# Designing a minibinder for a phage TMhelix containing protein

Our target was the TMhelix containing protein from unclassified Caudoviricetes.

Target sequence: MIKWIAELFRCKFYDDKEEGGSFTFYSGDYISDIYHIIKIEGEDVTYLKTWYGYQLGSPVTVSKRKFKLLVVGGEYHGRDYLYAWRK

Starting minibinder: SSEERAQALISDSQEKADALLAEAEEAGEKGDMKGLEDATDTKFPALIREQKKKVKASDLSPEEKQQTVLDILDILEELVTKLMAVIQAAQ

Every structure and binding outcome you will meet here was predicted by computer, not measured.

## Round 1: E77K

We began on binder helix 3 with E77K. The glutamate had hydrogen-bonded to target S63 and rested against R65, K66 and L69.

Predicted binding became far weaker, so the starting design remained the current lead. The variant could not be placed reliably on the target, plausibly because target R65 and K66 repelled another positive charge.

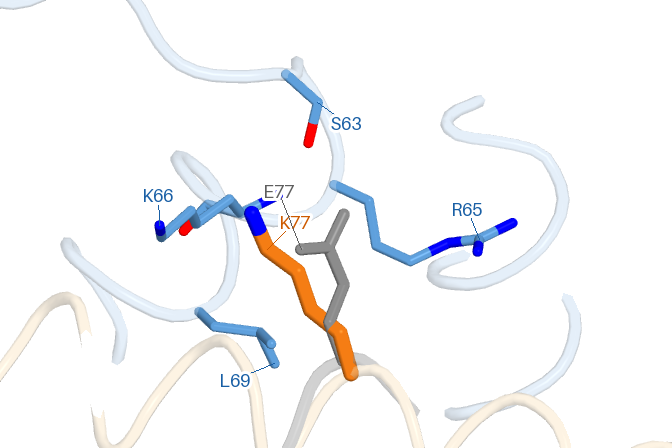
E77K overlaid on the earlier pose, with the old side chain gray, the new one orange, and target S63, R65, K66 and L69 blue. Each close-up shows one of several predicted models, with close polar atoms joined by dashes; the text counts only contacts that most of the models share.

## Round 2: V69I and L70A

Next came V69I and L70A. Binder V69 had only grazed target L70, while the binder's own L70 lay against target K66 and hydrogen-bonded to it through the backbone.

The pair was predicted to bind more weakly and was dropped. I69 remained marginal, and A70 hardly reached target K66. Lost leucine packing seemed the likely cause, though neither swap was tested alone.

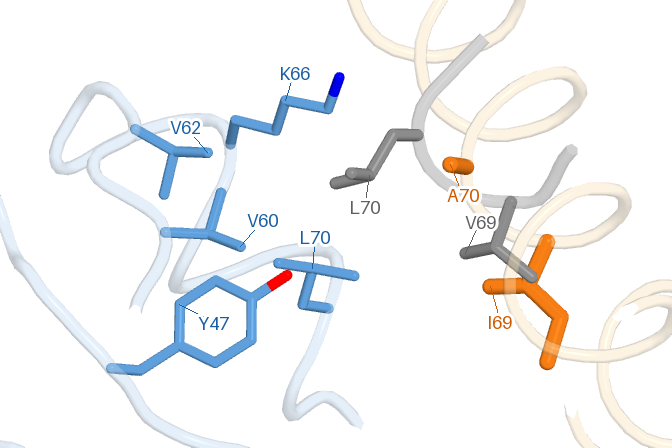
V69I and L70A, with target Y47, V60, V62, K66 and L70.

## Round 3: P45D and E77K

Here P45D replaced a helix 2 proline touching target W4, and E77K replaced the glutamate beside target S63, R65, K66 and L69.

Modelled binding was far weaker, and we kept neither. No dependable pose emerged. Since E77K had done similar damage alone, we learned little about P45D.

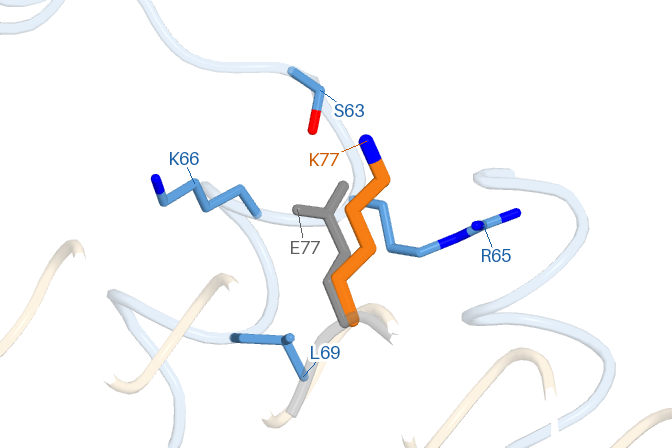
E77K overlaid on the earlier pose, near target S63, R65, K66 and L69.

## Round 4: D41E and P62D

This round paired D41E with P62D. Binder D41 had touched target I2 and hydrogen-bonded to the K3 backbone; binder P62 had leaned on target L56.

Predicted binding hardly moved, and the current lead stayed. The longer E41 bonded to the backbone of target W4 and I5 and touched W4. D62 had no lasting partner, and binder L70 lost its backbone bond to target K66. Perhaps gains and losses cancelled.

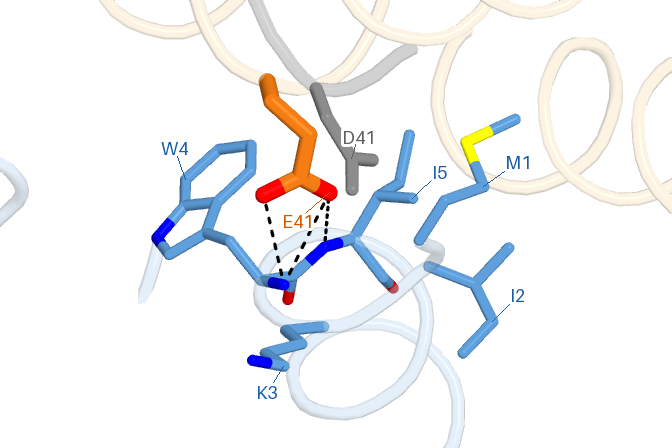
D41E beside target M1, I2, K3, W4 and I5.

## Round 5: L36F

On helix 2, L36F enlarged a leucine that sat against target I2.

The variant was predicted to bind about as tightly and was set aside. The ring met the same I2, suggesting that extra bulk added little. Elsewhere, hydrogen bonds from binder K52 to target V72 and binder L70 to target K66 disappeared.

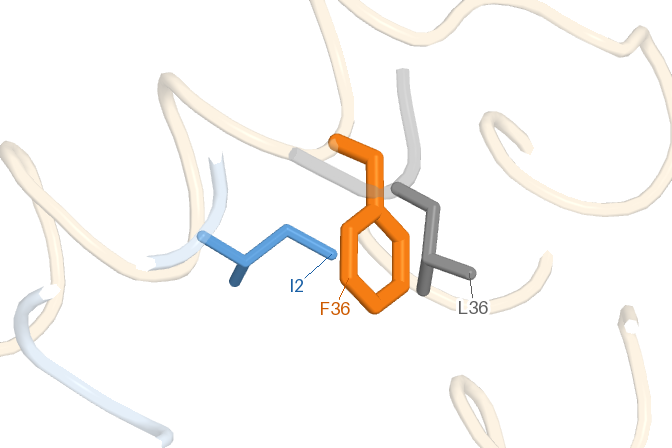
L36F next to target I2.

## Round 6: E37M

One position along, E37M replaced a glutamate that touched target M1 and I2 and hydrogen-bonded to the M1 backbone.

We saw no real change in computed binding, so E37 stayed. Methionine retained only the I2 contact, hinting that the bond at the target's tip was worth little.

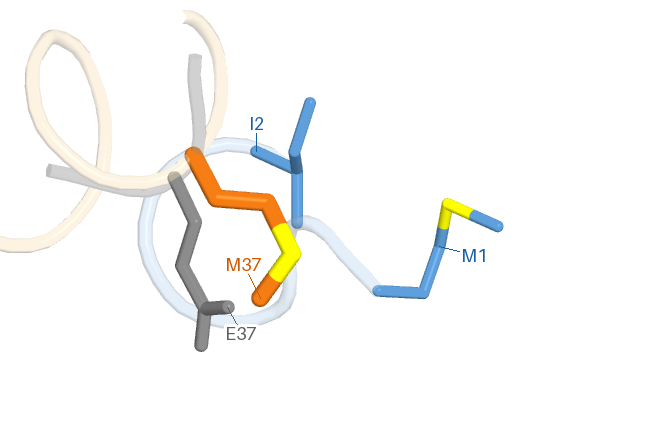
E37M with target M1 and I2.

## Round 7: L76F and E77L

Back on helix 3 came L76F and E77L. Binder L76 had just brushed target L69; E77 had bonded to target S63 and lain along R65, K66 and L69.

This design was predicted to bind more tightly and became the current lead. F76 still only brushed target L69. L77 gave up the S63 bond but kept the other neighbours, and binder K52 lost its bond to the target V72 backbone. Why might leucine suit a charged patch? Arginine and lysine have long hydrocarbon stems, which could form a greasy surface with target L69. Still, the swaps came together, so neither earned sole credit.

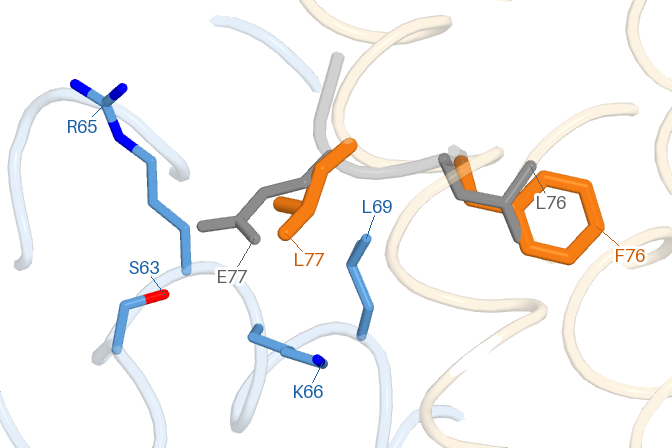
L76F and E77L, with target S63, R65, K66 and L69.

## Round 8: I48M and P62T

With those swaps aboard, we tried I48M and P62T. Binder I48 had nestled among target W4, L69 and V72, and P62 had touched target L56.

Weaker binding was predicted, and both were discarded. The new residues kept the same partners, so those contacts did not explain the decline. Elsewhere, binder T40 gained target I2, while binder E37 and R49 lost their packing against target M1 and V72, respectively.

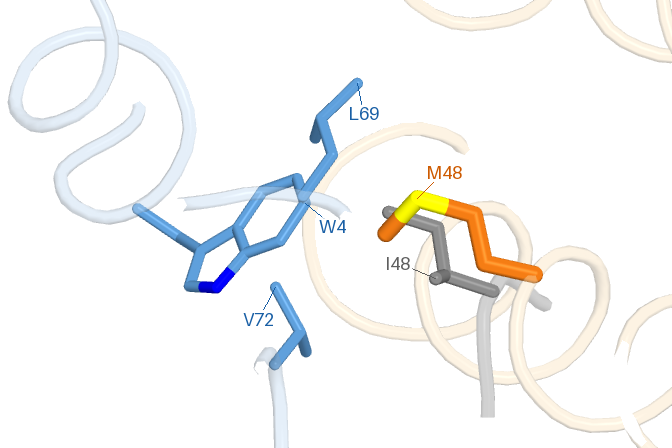
I48M among target W4, L69 and V72.

## Round 9: I87V

Late in helix 3, I87V trimmed a side chain that touched target I2.

Expected binding was essentially unchanged, and I87 stayed. Valine still reached I2, and binder V80 picked up target L69. Apparently the missing carbon mattered little.

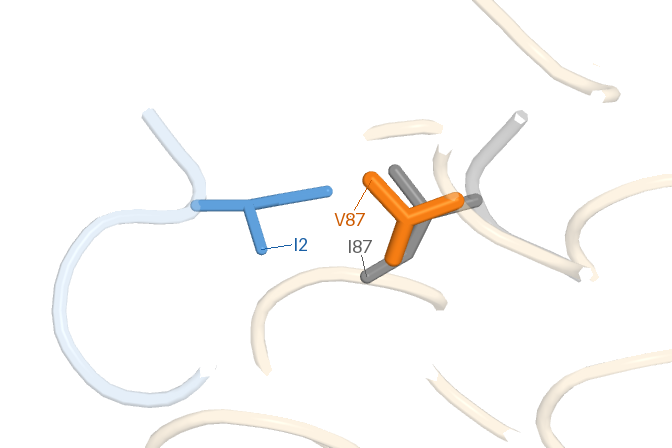
I87V beside target I2.

## Round 10: V69E

The swap V69E put a charge on helix 3, where valine had only skimmed target L70.

The prediction was for tighter binding, making this the current lead. E69 formed a salt bridge with target K49, hydrogen-bonded to Y35, and lay against Y35 and L70. Binder K52 also engaged target Y35 and binder E37 gained target I2, though binder R49 left target V72. Glutamate probably had the reach and charge to use polar partners that valine could not.

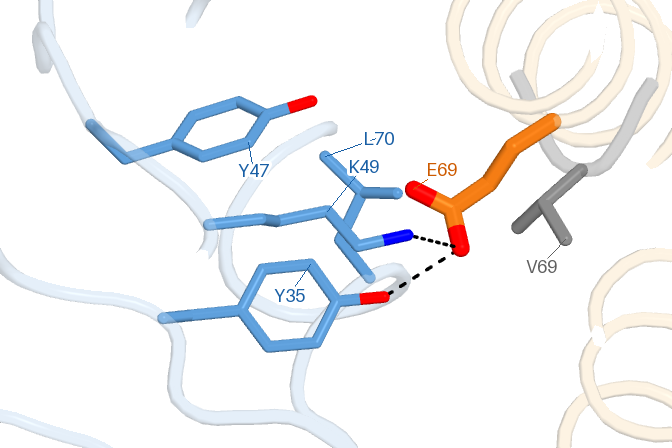
V69E with target Y35, Y47, K49 and L70.

## Round 11: E37I and E69K

Then came E37I and E69K. Binder E37 had contacted target M1 and I2, and E69 had engaged target Y35, K49 and L70.

The variant was predicted to bind more weakly, so both glutamates stayed. I37 touched only target I2. K69 still bonded to target Y35 but brought positive charge close to K49, and among other shifts, binder K52 lost Y35. Repulsion was the likelier culprit, since position 37 had tolerated methionine, but this round did not isolate it.

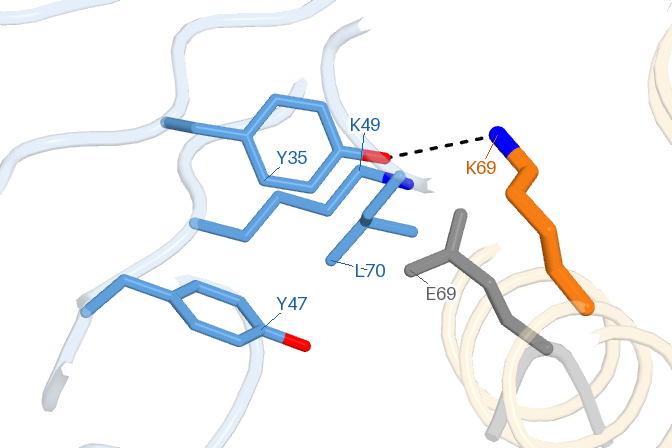
E69K near target Y35, Y47, K49 and L70.

## Round 12: P62T and Q66S

Early in helix 3, P62T accompanied Q66S. By now binder P62 only grazed target G57, while Q66 touched target G57 and V60 and bonded to the S58 backbone.

Modelled binding held about level, and the current lead stood. The short S66 scarcely reached target V60, but T62 met target L56 and binder R49 regained target V72, possibly compensating.

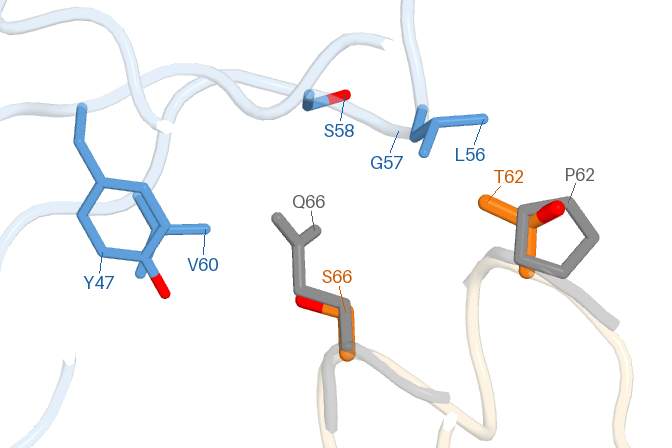
P62T and Q66S, with target Y47, L56, G57, S58 and V60.

## Round 13: E69S and L77I

This round combined E69S, at the glutamate facing target Y35, K49 and L70, with L77I, at the leucine against target R65, K66 and L69.

Together they were predicted to bind far more weakly, and we kept neither. I77 retained the same neighbours, whereas S69 made no stable contact and binder K52 lost target Y35. Serine was probably too short to sustain that network, although isoleucine's branching may also have cost something.

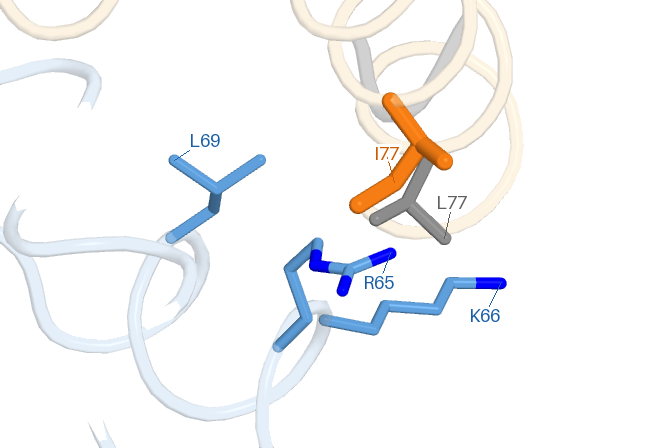
L77I against target R65, K66 and L69.

## Round 14: Q91I

At the binder's C-terminus, Q91I changed a loop residue that had only glancing contact with target M1.

It made no appreciable difference to predicted binding and was not retained. Isoleucine found no consistent partner, presumably because it lay at the fringe of the interface.

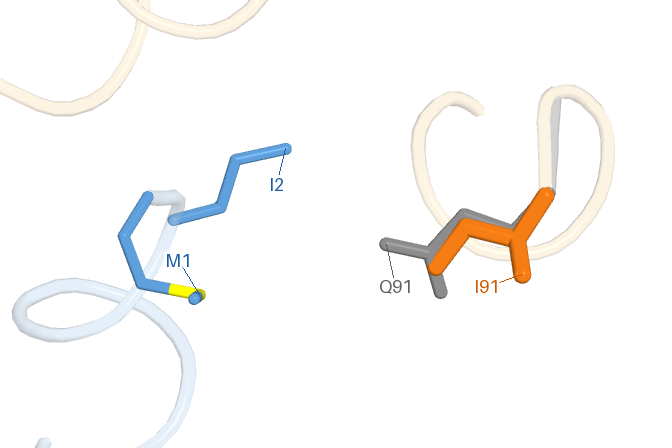
Q91I with target M1 and I2.

## Round 15: F44M and L70A

The swaps F44M and L70A involved helices 2 and 3. Binder F44 had pressed against target W4 and I5; binder L70 had touched target V60 and K66, with a backbone bond to the latter.

Computed binding weakened sharply, and both were rejected. M44 kept W4 but lost I5, and A70 hardly reached K66. Binder K52 lost its bond to target Y35, while binder D41 gained one to the target W4 backbone. Thinner hydrophobic packing was a reasonable explanation, though we could not divide the blame.

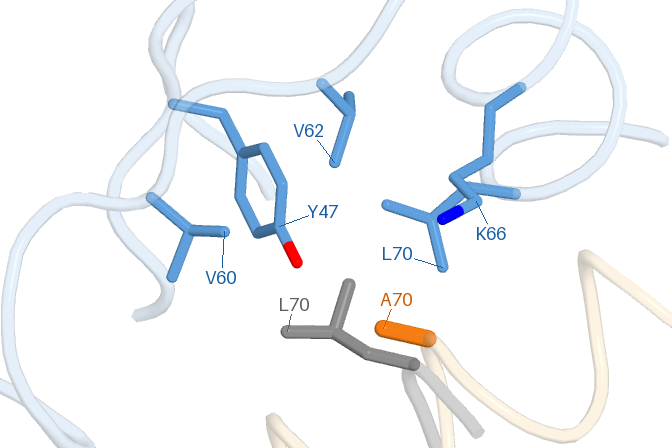
L70A with target Y47, V60, V62, K66 and L70.

## Round 16: E69W

With E69W, a large aromatic replaced the glutamate that paired with target K49, bonded to Y35 and touched L70.

This variant was predicted to bind far more weakly, so E69 stayed. W69 merely brushed target L70, binder K52 lost target Y35, and binder I48 lost target V72. New contacts from binder P62 and E63 around target L56 did not make up for it. Bulk apparently could not replace glutamate's polar bonds.

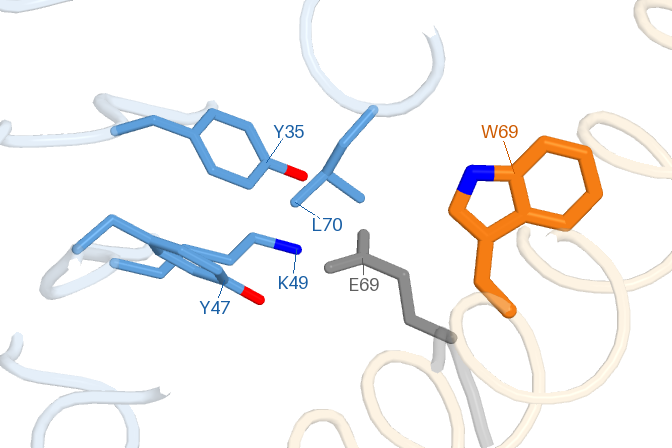
E69W near target Y35, Y47, K49 and L70.

## What this target wants from a binder

The best design came from round 10, carrying V69E, L76F and E77L. It was predicted to bind far more tightly than the start, with a confidently modelled interface.

Final minibinder: SSEERAQALISDSQEKADALLAEAEEAGEKGDMKGLEDATDTKFPALIREQKKKVKASDLSPEEKQQTELDILDIFLELVTKLMAVIQAAQ

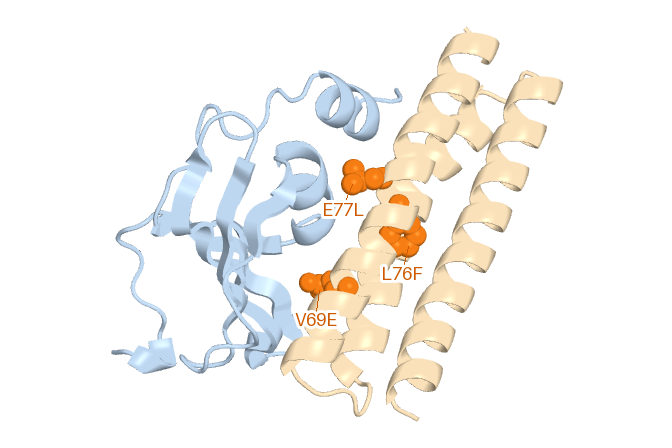
The final complex, with the target pale blue, the binder pale orange, and V69E, L76F and E77L as orange spheres.

So what should you take away? The predictions favored a broad hydrophobic face. Binder L36, F44, V80, L83, M84 and I87 covered the target's N-terminal I2, W4, I5 and F9, while binder I48, L70, L73 and L77 covered the target stretch from R65 to V72. L77 was favored together with F76.

They also favored well-placed charges, above all glutamate at binder 69, facing target K49 and sharing Y35 with binder K52. Salt bridges joined binder K56 to target D33 and binder D74 to target K66, though neither was tested.

The predictions argued against lysine at binder 77 and tryptophan at 69. They also disfavored the pairs that removed E69, shrank binder L70 to alanine, or put methionine at 44 or 48. Binder positions 36, 37, 87 and 91 tolerated the single swaps tried, with no predicted gain.